# Tuning a nanobody against a Nocardiopsis TadG-like protein

The starting design is a 119-residue nanobody (VHH) that is modelled lying side-on against its target, using its framework as well as its CDR loops. The target is a Flp pilus-assembly TadG-like N-terminal domain-containing protein from Nocardiopsis, and the sequence used may represent one domain of it.

Target sequence: MVFVMVLAVVQVGLWAHAQHRAQTVASQALSAARAFDGSTFAAYERAEQAHDQLGGSVLRAMRVEADRNADQARVRVSGQAPSLLPGARVPVSSEVSGPVERLAP

Starting nanobody: QLQLVESGGGLVQPGGSLRLSCEASGFTYDSDTDYWYRQAPGKQRELVAFITYDDEKNYADSVKGRFTISRDNAKNTVYLQMNSLRPEDTAIYYCVTVVDVDGDFDRYWGKGTPVTVSS

This is the structural model for those sequences.
Amino acid sequence: MVFVMVLAVVQVGLWAHAQHRAQTVASQALSAARAFDGSTFAAYERAEQAHDQLGGSVLRAMRVEADRNADQARVRVSGQAPSLLPGARVPVSSEVSGPVERLAP
Amino acid sequence: QLQLVESGGGLVQPGGSLRLSCEASGFTYDSDTDYWYRQAPGKQRELVAFITYDDEKNYADSVKGRFTISRDNAKNTVYLQMNSLRPEDTAIYYCVTVVDVDGDFDRYWGKGTPVTVSS
Repeated sequence: MVFVMVLAVVQVGLWAHAQHRAQTVASQALSAARAFDGSTFAAYERAEQAHDQLGGSVLRAMRVEADRNADQARVRVSGQAPSLLPGARVPVSSEVSGPVERLAP
Repeated sequence: QLQLVESGGGLVQPGGSLRLSCEASGFTYDSDTDYWYRQAPGKQRELVAFITYDDEKNYADSVKGRFTISRDNAKNTVYLQMNSLRPEDTAIYYCVTVVDVDGDFDRYWGKGTPVTVSS
């Protein structure tokens, strides 16, 4: 009973850490996508850079999805948290959006 | 186990062309996103181009207009057509595939293929 509860708490911690990492990477990528000279390519590139800089062991199998139109930018980062059960998958994702920055006339 | 094999690299003169291929060997896969990266000696790895599951193609500014990414799903192969090559394009080129495996995404890297652009 007690060992199962401890493992569950640790697993939730691993999930929460991976979820926060996904949110951090997505937010950094969104900043690149929102810039007035930004692009979806810039978002993907920033996400990969942030993932490498922050360490890839926390968030595994990262997937990035980014969109930008004239008004809005959106980034979704997903992946897997480390799992205490071999072969089990613990998915995480975060999606953020914001307006595209514009130069005032 | 999915394996990615790049080919088509080599030595070419400035202004020349190469076509890189990245073939998935083993089993058929359901590719979500395919990337081409490159890494020159002593430099950080950079994203060159990618193609999404709905065939949207995107390029780095440094290669836009010269490189073209494409995909042949029947052959499980991704291509990078490189035209008007410059010495600064010299690097090891890697393909990366994100695939849907049983409802979850996995990321695979190729071994890399060297490209040298030199007189």

All structures here are predicted, and every outcome is computed from their interfaces rather than measured. Numbering runs sequentially along each chain and follows no antibody scheme.

The interface has two parts. On a target helix, Phe41 and Tyr44 offer an aromatic surface that the nanobody covers with Tyr35, Leu47, Phe50 and Ala60. Further along that helix, Glu48 takes a hydrogen bond from nanobody Tyr37 and a salt bridge from nanobody Arg107, while Asp52 pairs with nanobody Arg45.

The second part lies on the target's strands and loops. Here target Arg63 is surrounded by Asp32 of CDR1 and by Val98 and Phe105 of CDR3. Two acidic CDR3 residues, Asp104 and Asp106, both pair with target Arg89. Each mutant below is made from the baseline, meaning the best design so far, and is compared with it.

## 1. D106E

The D106E mutant ranks about level with the starting design. In CDR3, Asp106 forms a salt bridge with target Arg89. Glutamate carries the same charge on a side chain one methylene longer, but in this model it gives up the bridge and only grazes target Ala61 and Gln80. The bridge therefore seems dispensable in this setting, perhaps because nanobody Asp104 also pairs with that arginine. The starting design remains the baseline.

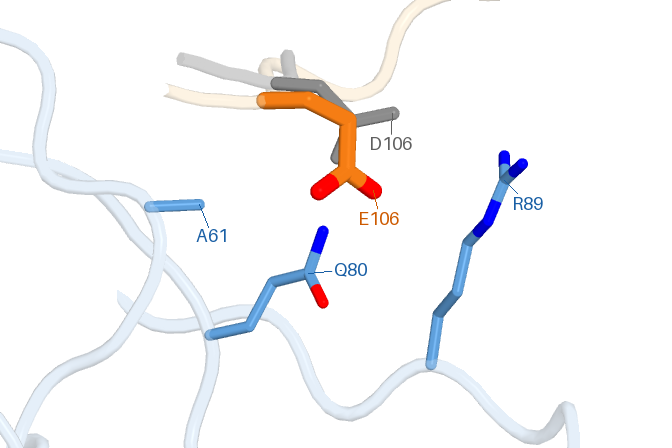
The D106E site with target Ala61, Gln80 and Arg89, showing the old side chain in gray, the new one in orange and the target residues in blue. Throughout, dashed lines are the polar contacts of just the one model drawn; the text follows the consensus of the predictions, so the two can differ.

## 2. F105Q

F105Q is computed to be unfavorable. Nanobody Phe105 rests against target Arg63, and its backbone hydrogen-bonds to target Gln80. With glutamine there, the prediction no longer places the nanobody reliably, so no new contacts can be read.

Glutamine could make the same backbone bond, which points to the ring as the likely loss. An aromatic face suits an arginine, offering a broad surface to both its aliphatic stem and its flat, charged tip. Phe105 stays.

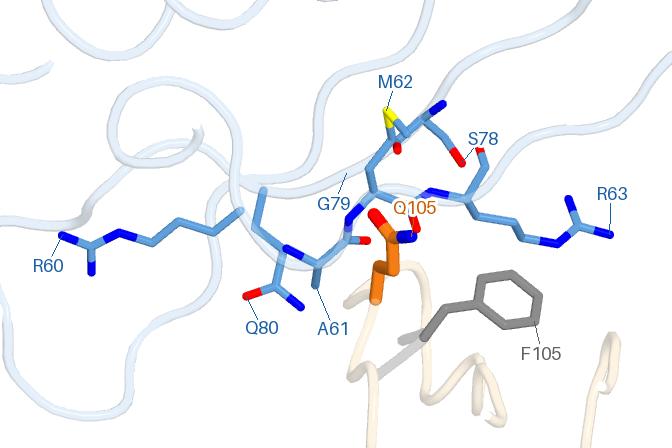
F105Q, with the mutant laid onto the baseline pose, beside target Arg60, Ala61, Met62, Arg63, Ser78, Gly79 and Gln80.

## 3. V98Y + F105Q

The double mutant V98Y + F105Q ranks far worse than the baseline. Both original CDR3 side chains lean on target Arg63, and once they are replaced the binding mode becomes uncertain. The drop exceeds that of F105Q alone, so the tyrosine appears to add damage of its own. A plausible reading is that a large ring cannot fit where the compact valine sits. Neither replacement is kept.

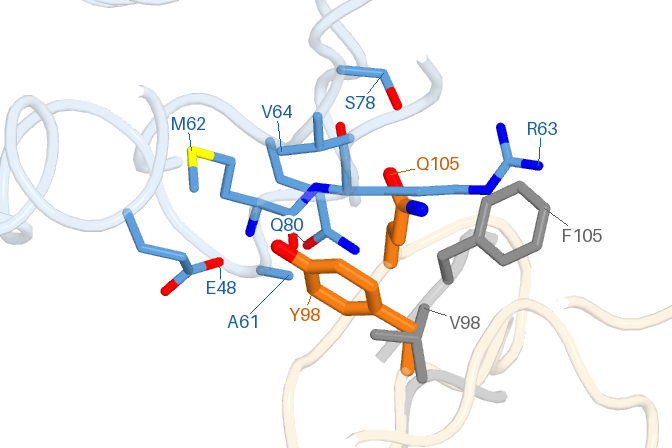
V98Y + F105Q, superimposed on the baseline pose, with target Glu48, Ala61, Met62, Arg63, Val64, Ser78 and Gln80.

## 4. D104L

D104L is computed to be strongly favorable. In CDR3, Asp104 lies against target Arg89 and forms a salt bridge with it. Leu104 gives up the charge but still lies along Arg89, makes a backbone hydrogen bond to it, and reaches target Pro91 as well. Nearby, nanobody Asp106 gains a hydrogen bond to target Gln80.

The stem of an arginine and the ring of a proline together make a largely nonpolar surface, which leucine probably covers better than a carboxylate can. Asp106 is also still there to answer the charge of Arg89. This mutant becomes the baseline.

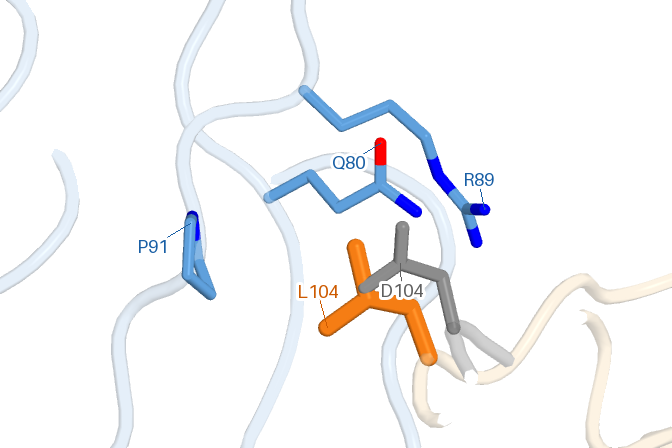
The D104L replacement next to target Gln80, Arg89 and Pro91.

## 5. D30I

With D30I, the ranking is essentially unchanged. Neither aspartate nor isoleucine at this CDR1 position makes a consistent contact with the target, so the added hydrophobic surface has nothing to cover. Elsewhere in the model, the backbone hydrogen bonds that the baseline's Val101 and Leu104 make to target Arg89 disappear, at no evident net cost. The baseline keeps Asp30.

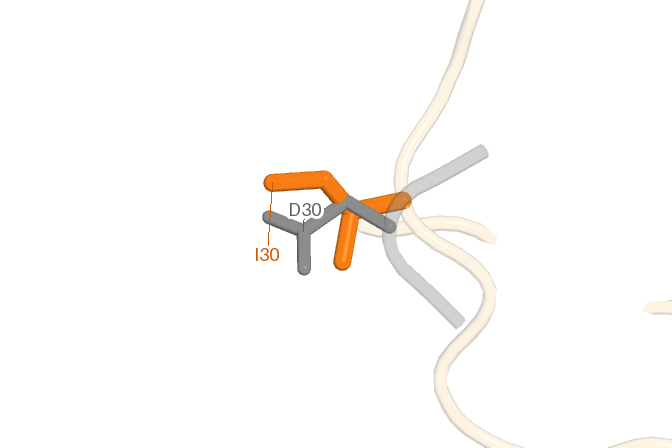
The D30I site, with no target residue near enough to be drawn.

## 6. Y35V

Y35V ranks far worse. Tyr35 of CDR1 sits against target Tyr44, within the aromatic cluster on the helix, and the valine mutant yields no dependable model of the complex. Valine is hydrophobic too, but it is short and probably cannot span the distance to the target ring. Reach and a flat surface seem to matter here, and Tyr35 is retained.

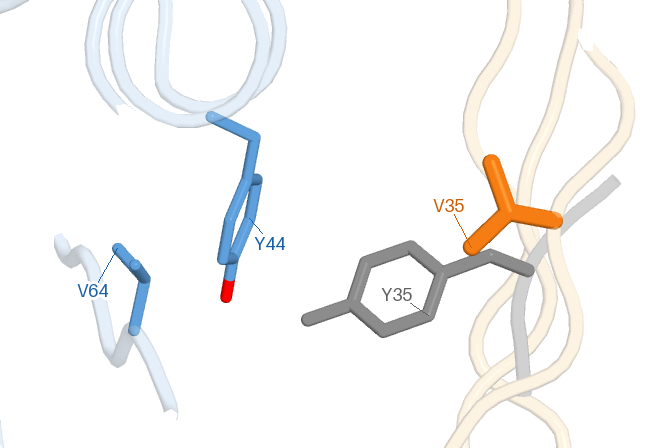
Y35V shown with target Tyr44 and Val64.

## 7. D32E

The replacement D32E is computed to be highly unfavorable. Asp32 of CDR1 forms a salt bridge with target Arg63, whereas with Glu32 the nanobody's placement is too uncertain to interpret. Since the charge is conserved, geometry is the likely problem: an extra methylene may carry the carboxylate past its partner or crowd the residues around it. A chemically conservative change can still be a large structural one. Asp32 stays in the baseline.

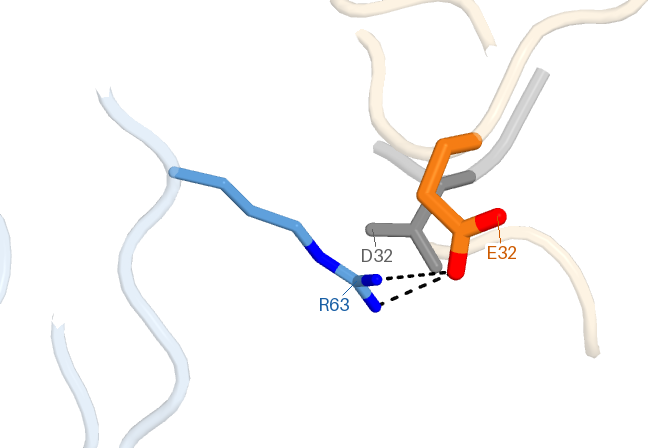
D32E beside target Arg63.

## 8. V98L

V98L also ranks far worse than the baseline. Val98 of CDR3 touches target Arg63, and with leucine the prediction does not settle on a trustworthy arrangement. Leucine adds only one carbon, but it also moves the branch point outward from the backbone. Taken with the earlier tyrosine mutant, this suggests a tight space that suits a small, beta-branched side chain. The replacement is dropped.

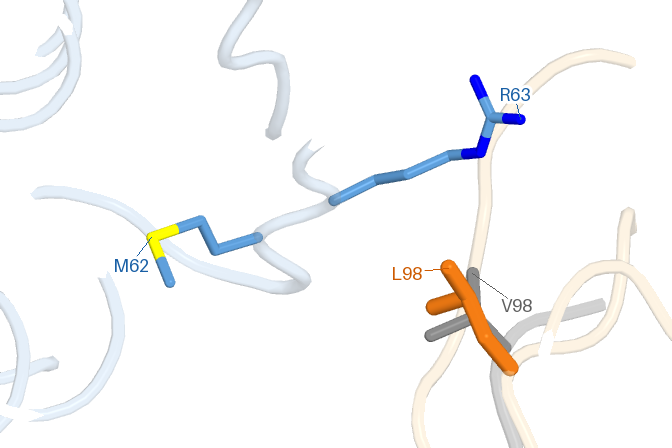
The V98L site with target Met62 and Arg63.

## 9. N58G

The N58G mutant ranks better. Asn58 of CDR2 hydrogen-bonds to target Thr40 and rests on target Phe41, while glycine keeps only a glancing contact with Phe41. In addition, nanobody Glu56 comes close to the like-charged target Asp67, and the backbone bonds from nanobody Val101 and Leu104 to target Arg89 are lost.

These contacts do not explain the gain. Glycine might let the local backbone relax, but that is conjecture. N58G is carried forward alongside D104L.

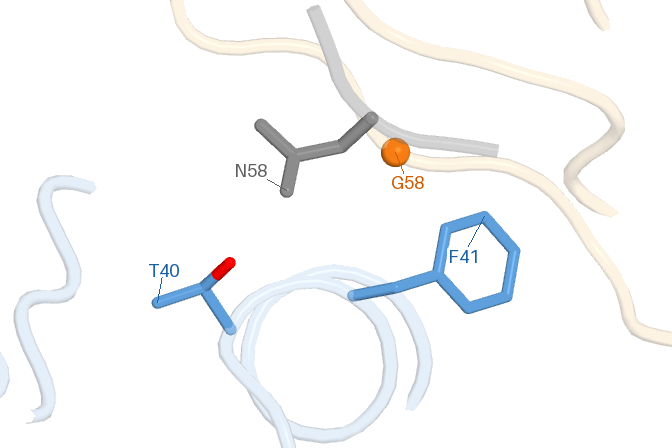
N58G next to target Thr40 and Phe41.

## 10. R107Y

R107Y is computed to be very unfavorable. Arg107 of CDR3 ties the two parts of the site together: it forms a salt bridge with Glu48 on the target helix, lies against target Ala61, and hydrogen-bonds to the backbone of target Met62. The tyrosine mutant has no well-defined docking geometry. Tyrosine lacks both the positive charge and the spread of hydrogen-bond donors, so it presumably cannot make this connection. Arg107 is kept.

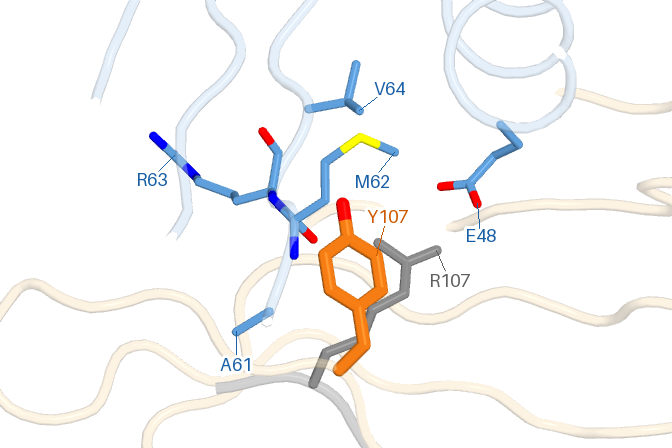
R107Y, overlaid on the baseline pose, with target Glu48, Ala61, Met62, Arg63 and Val64.

## 11. D54T + L104F

Together, D54T + L104F are computed to be neutral. Position 54 in CDR2 has no persistent contact with the target as either aspartate or threonine. In CDR3, Phe104 covers target Arg89 and Pro91 just as Leu104 does. The simplest reading is that both replacements are tolerated, although a paired change could hide opposing effects. The baseline is unchanged.

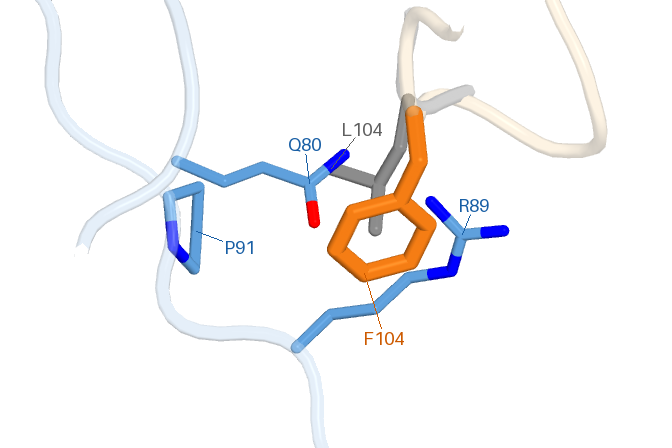
The L104F replacement with target Gln80, Arg89 and Pro91.

## 12. F105L

F105L ranks far worse. Like the phenylalanine, Leu105 contacts target Arg63 and keeps the backbone hydrogen bond to target Gln80, and it even adds a contact with target Ser78. Elsewhere, nanobody Asp32 settles against Arg63, while nanobody Leu47 loses touch with target Glu45.

Those modest shifts hardly account for so large a drop. Since glutamine and leucine both do worse here, the reasonable inference is that Arg63 favors an aromatic face, possibly through a cation–π interaction that neither can supply. Phe105 remains.

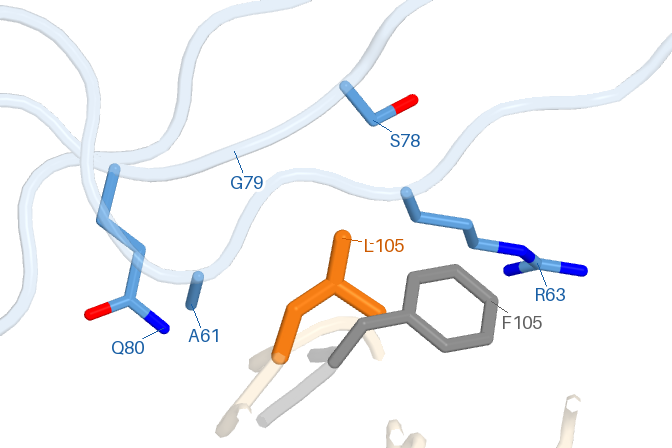
F105L among target Ala61, Arg63, Ser78, Gly79 and Gln80.

## 13. L104Y

L104Y leaves the ranking about where it is. The tyrosine lies over target Arg89 and Pro91, the same surface that leucine covers, and its hydroxyl picks up no evident partner. Position 104 thus looks much more permissive than its neighbor at 105, accepting aliphatic and aromatic side chains alike. The baseline keeps Leu104.

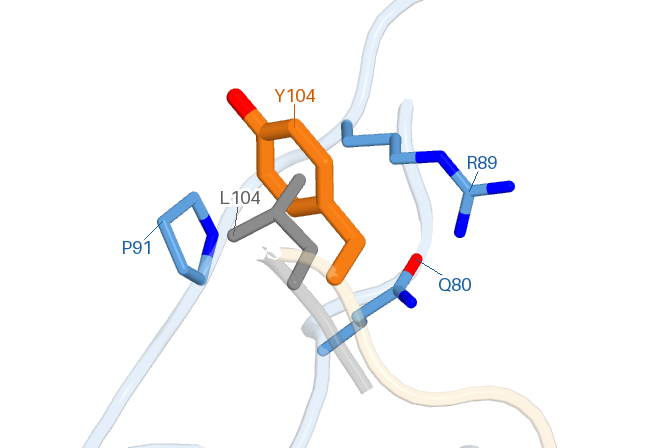
L104Y beside target Gln80, Arg89 and Pro91.

## 14. E56M + D106E

The pair E56M + D106E is computed to be favorable. In CDR2, Glu56 hydrogen-bonds to target Thr40 but sits near the negative charge of target Asp67. Met56 gives up that bond, removes the like-charge pairing and lies against target Tyr44. In CDR3, Glu106 keeps the aspartate's hydrogen bond to target Gln80 and salt bridge with target Arg89, and adds a bridge to target Arg60. The backbone bonds from nanobody Val101 and Leu104 to Arg89 also return.

Either replacement could plausibly help, and the credit cannot be divided. D106E alone is neutral in the starting design, but there it has Asp104 as a neighbor and makes different contacts. Both replacements enter the baseline.

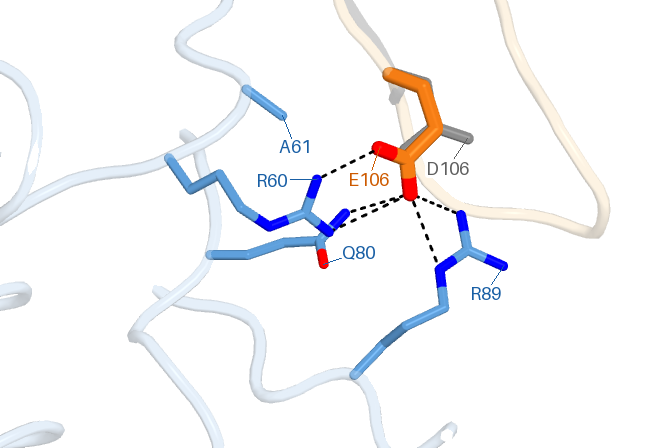
The D106E replacement with target Arg60, Ala61, Gln80 and Arg89.

## 15. G58E

G58E ranks on a par with the baseline. Where Gly58 of CDR2 only brushes target Phe41, glutamate lies against that ring and hydrogen-bonds to target Thr40, much as the original asparagine does. The added contacts bring no computed benefit, so they appear to contribute little on balance. Glutamate's parity also argues against a strict need for glycine's flexibility. Gly58 is retained.

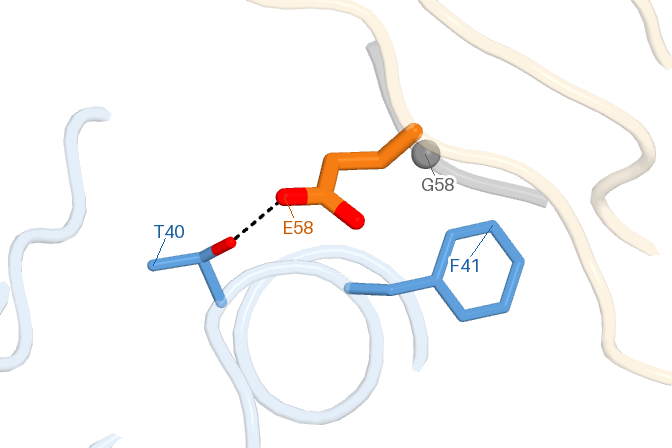
G58E shown with target Thr40 and Phe41.

## 16. L104Y

Made on the baseline that now carries Met56 and Glu106, L104Y is again computed to be neutral. Tyr104 preserves the contacts with target Arg89 and Pro91 but lacks the backbone hydrogen bond that Leu104 makes to Arg89. That bond comes and goes across the series without tracking the ranking, which suggests that covering the surface matters more. Leu104 stays.

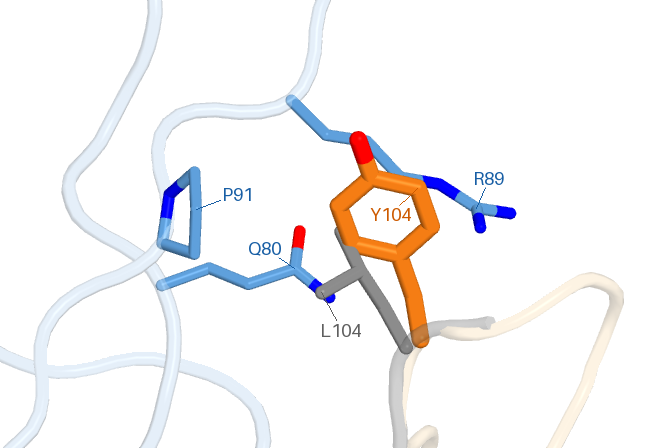
The L104Y site with target Gln80, Arg89 and Pro91.

## The resulting design and what the target favors

The best design of the series carries E56M + N58G + D104L + D106E. It ranks far better than the starting design, and its interface is predicted with confidence.

Final nanobody: QLQLVESGGGLVQPGGSLRLSCEASGFTYDSDTDYWYRQAPGKQRELVAFITYDDMKGYADSVKGRFTISRDNAKNTVYLQMNSLRPEDTAIYYCVTVVDVDGLFERYWGKGTPVTVSS

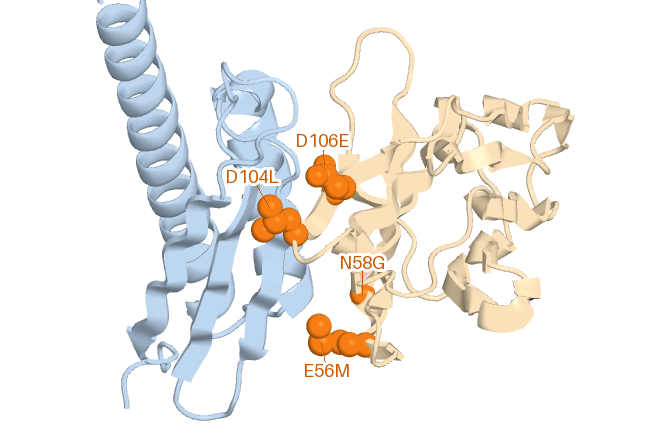
The whole final complex, with the target in pale blue, the nanobody in pale orange and the side chains that differ from the start as orange spheres.

The predictions favor a binder that fits closely around target Arg63, with a short acid at position 32, a compact valine at 98 and an aromatic ring at 105. They also favor Arg107, which links target Glu48 to the backbone of target Met62, and the ring of Tyr35 against target Tyr44. Nanobody Tyr37, Arg45, Leu47, Phe50 and Ala60 complete the modelled contact with the helix, although no mutant tests them.

There is more freedom around that core. Over target Arg89 and Pro91, the predictions prefer a sizeable hydrophobic or aromatic side chain at 104 to aspartate, with leucine, phenylalanine and tyrosine doing about equally well. Methionine at 56, facing target Tyr44, and glutamate at 106, between target Arg60 and Arg89, are favored as a pair. Position 58 needs no side chain, and the replacements tried at 30 and 54, which make no steady contact, offer nothing.

What the predictions disfavor is lengthening the binder's side chain at 32 or 98, removing the ring at 35 or 105, or giving up the arginine at 107. Around target Arg63 in particular, even a replacement that preserves charge or hydrophobicity is expected to weaken binding if it changes the shape.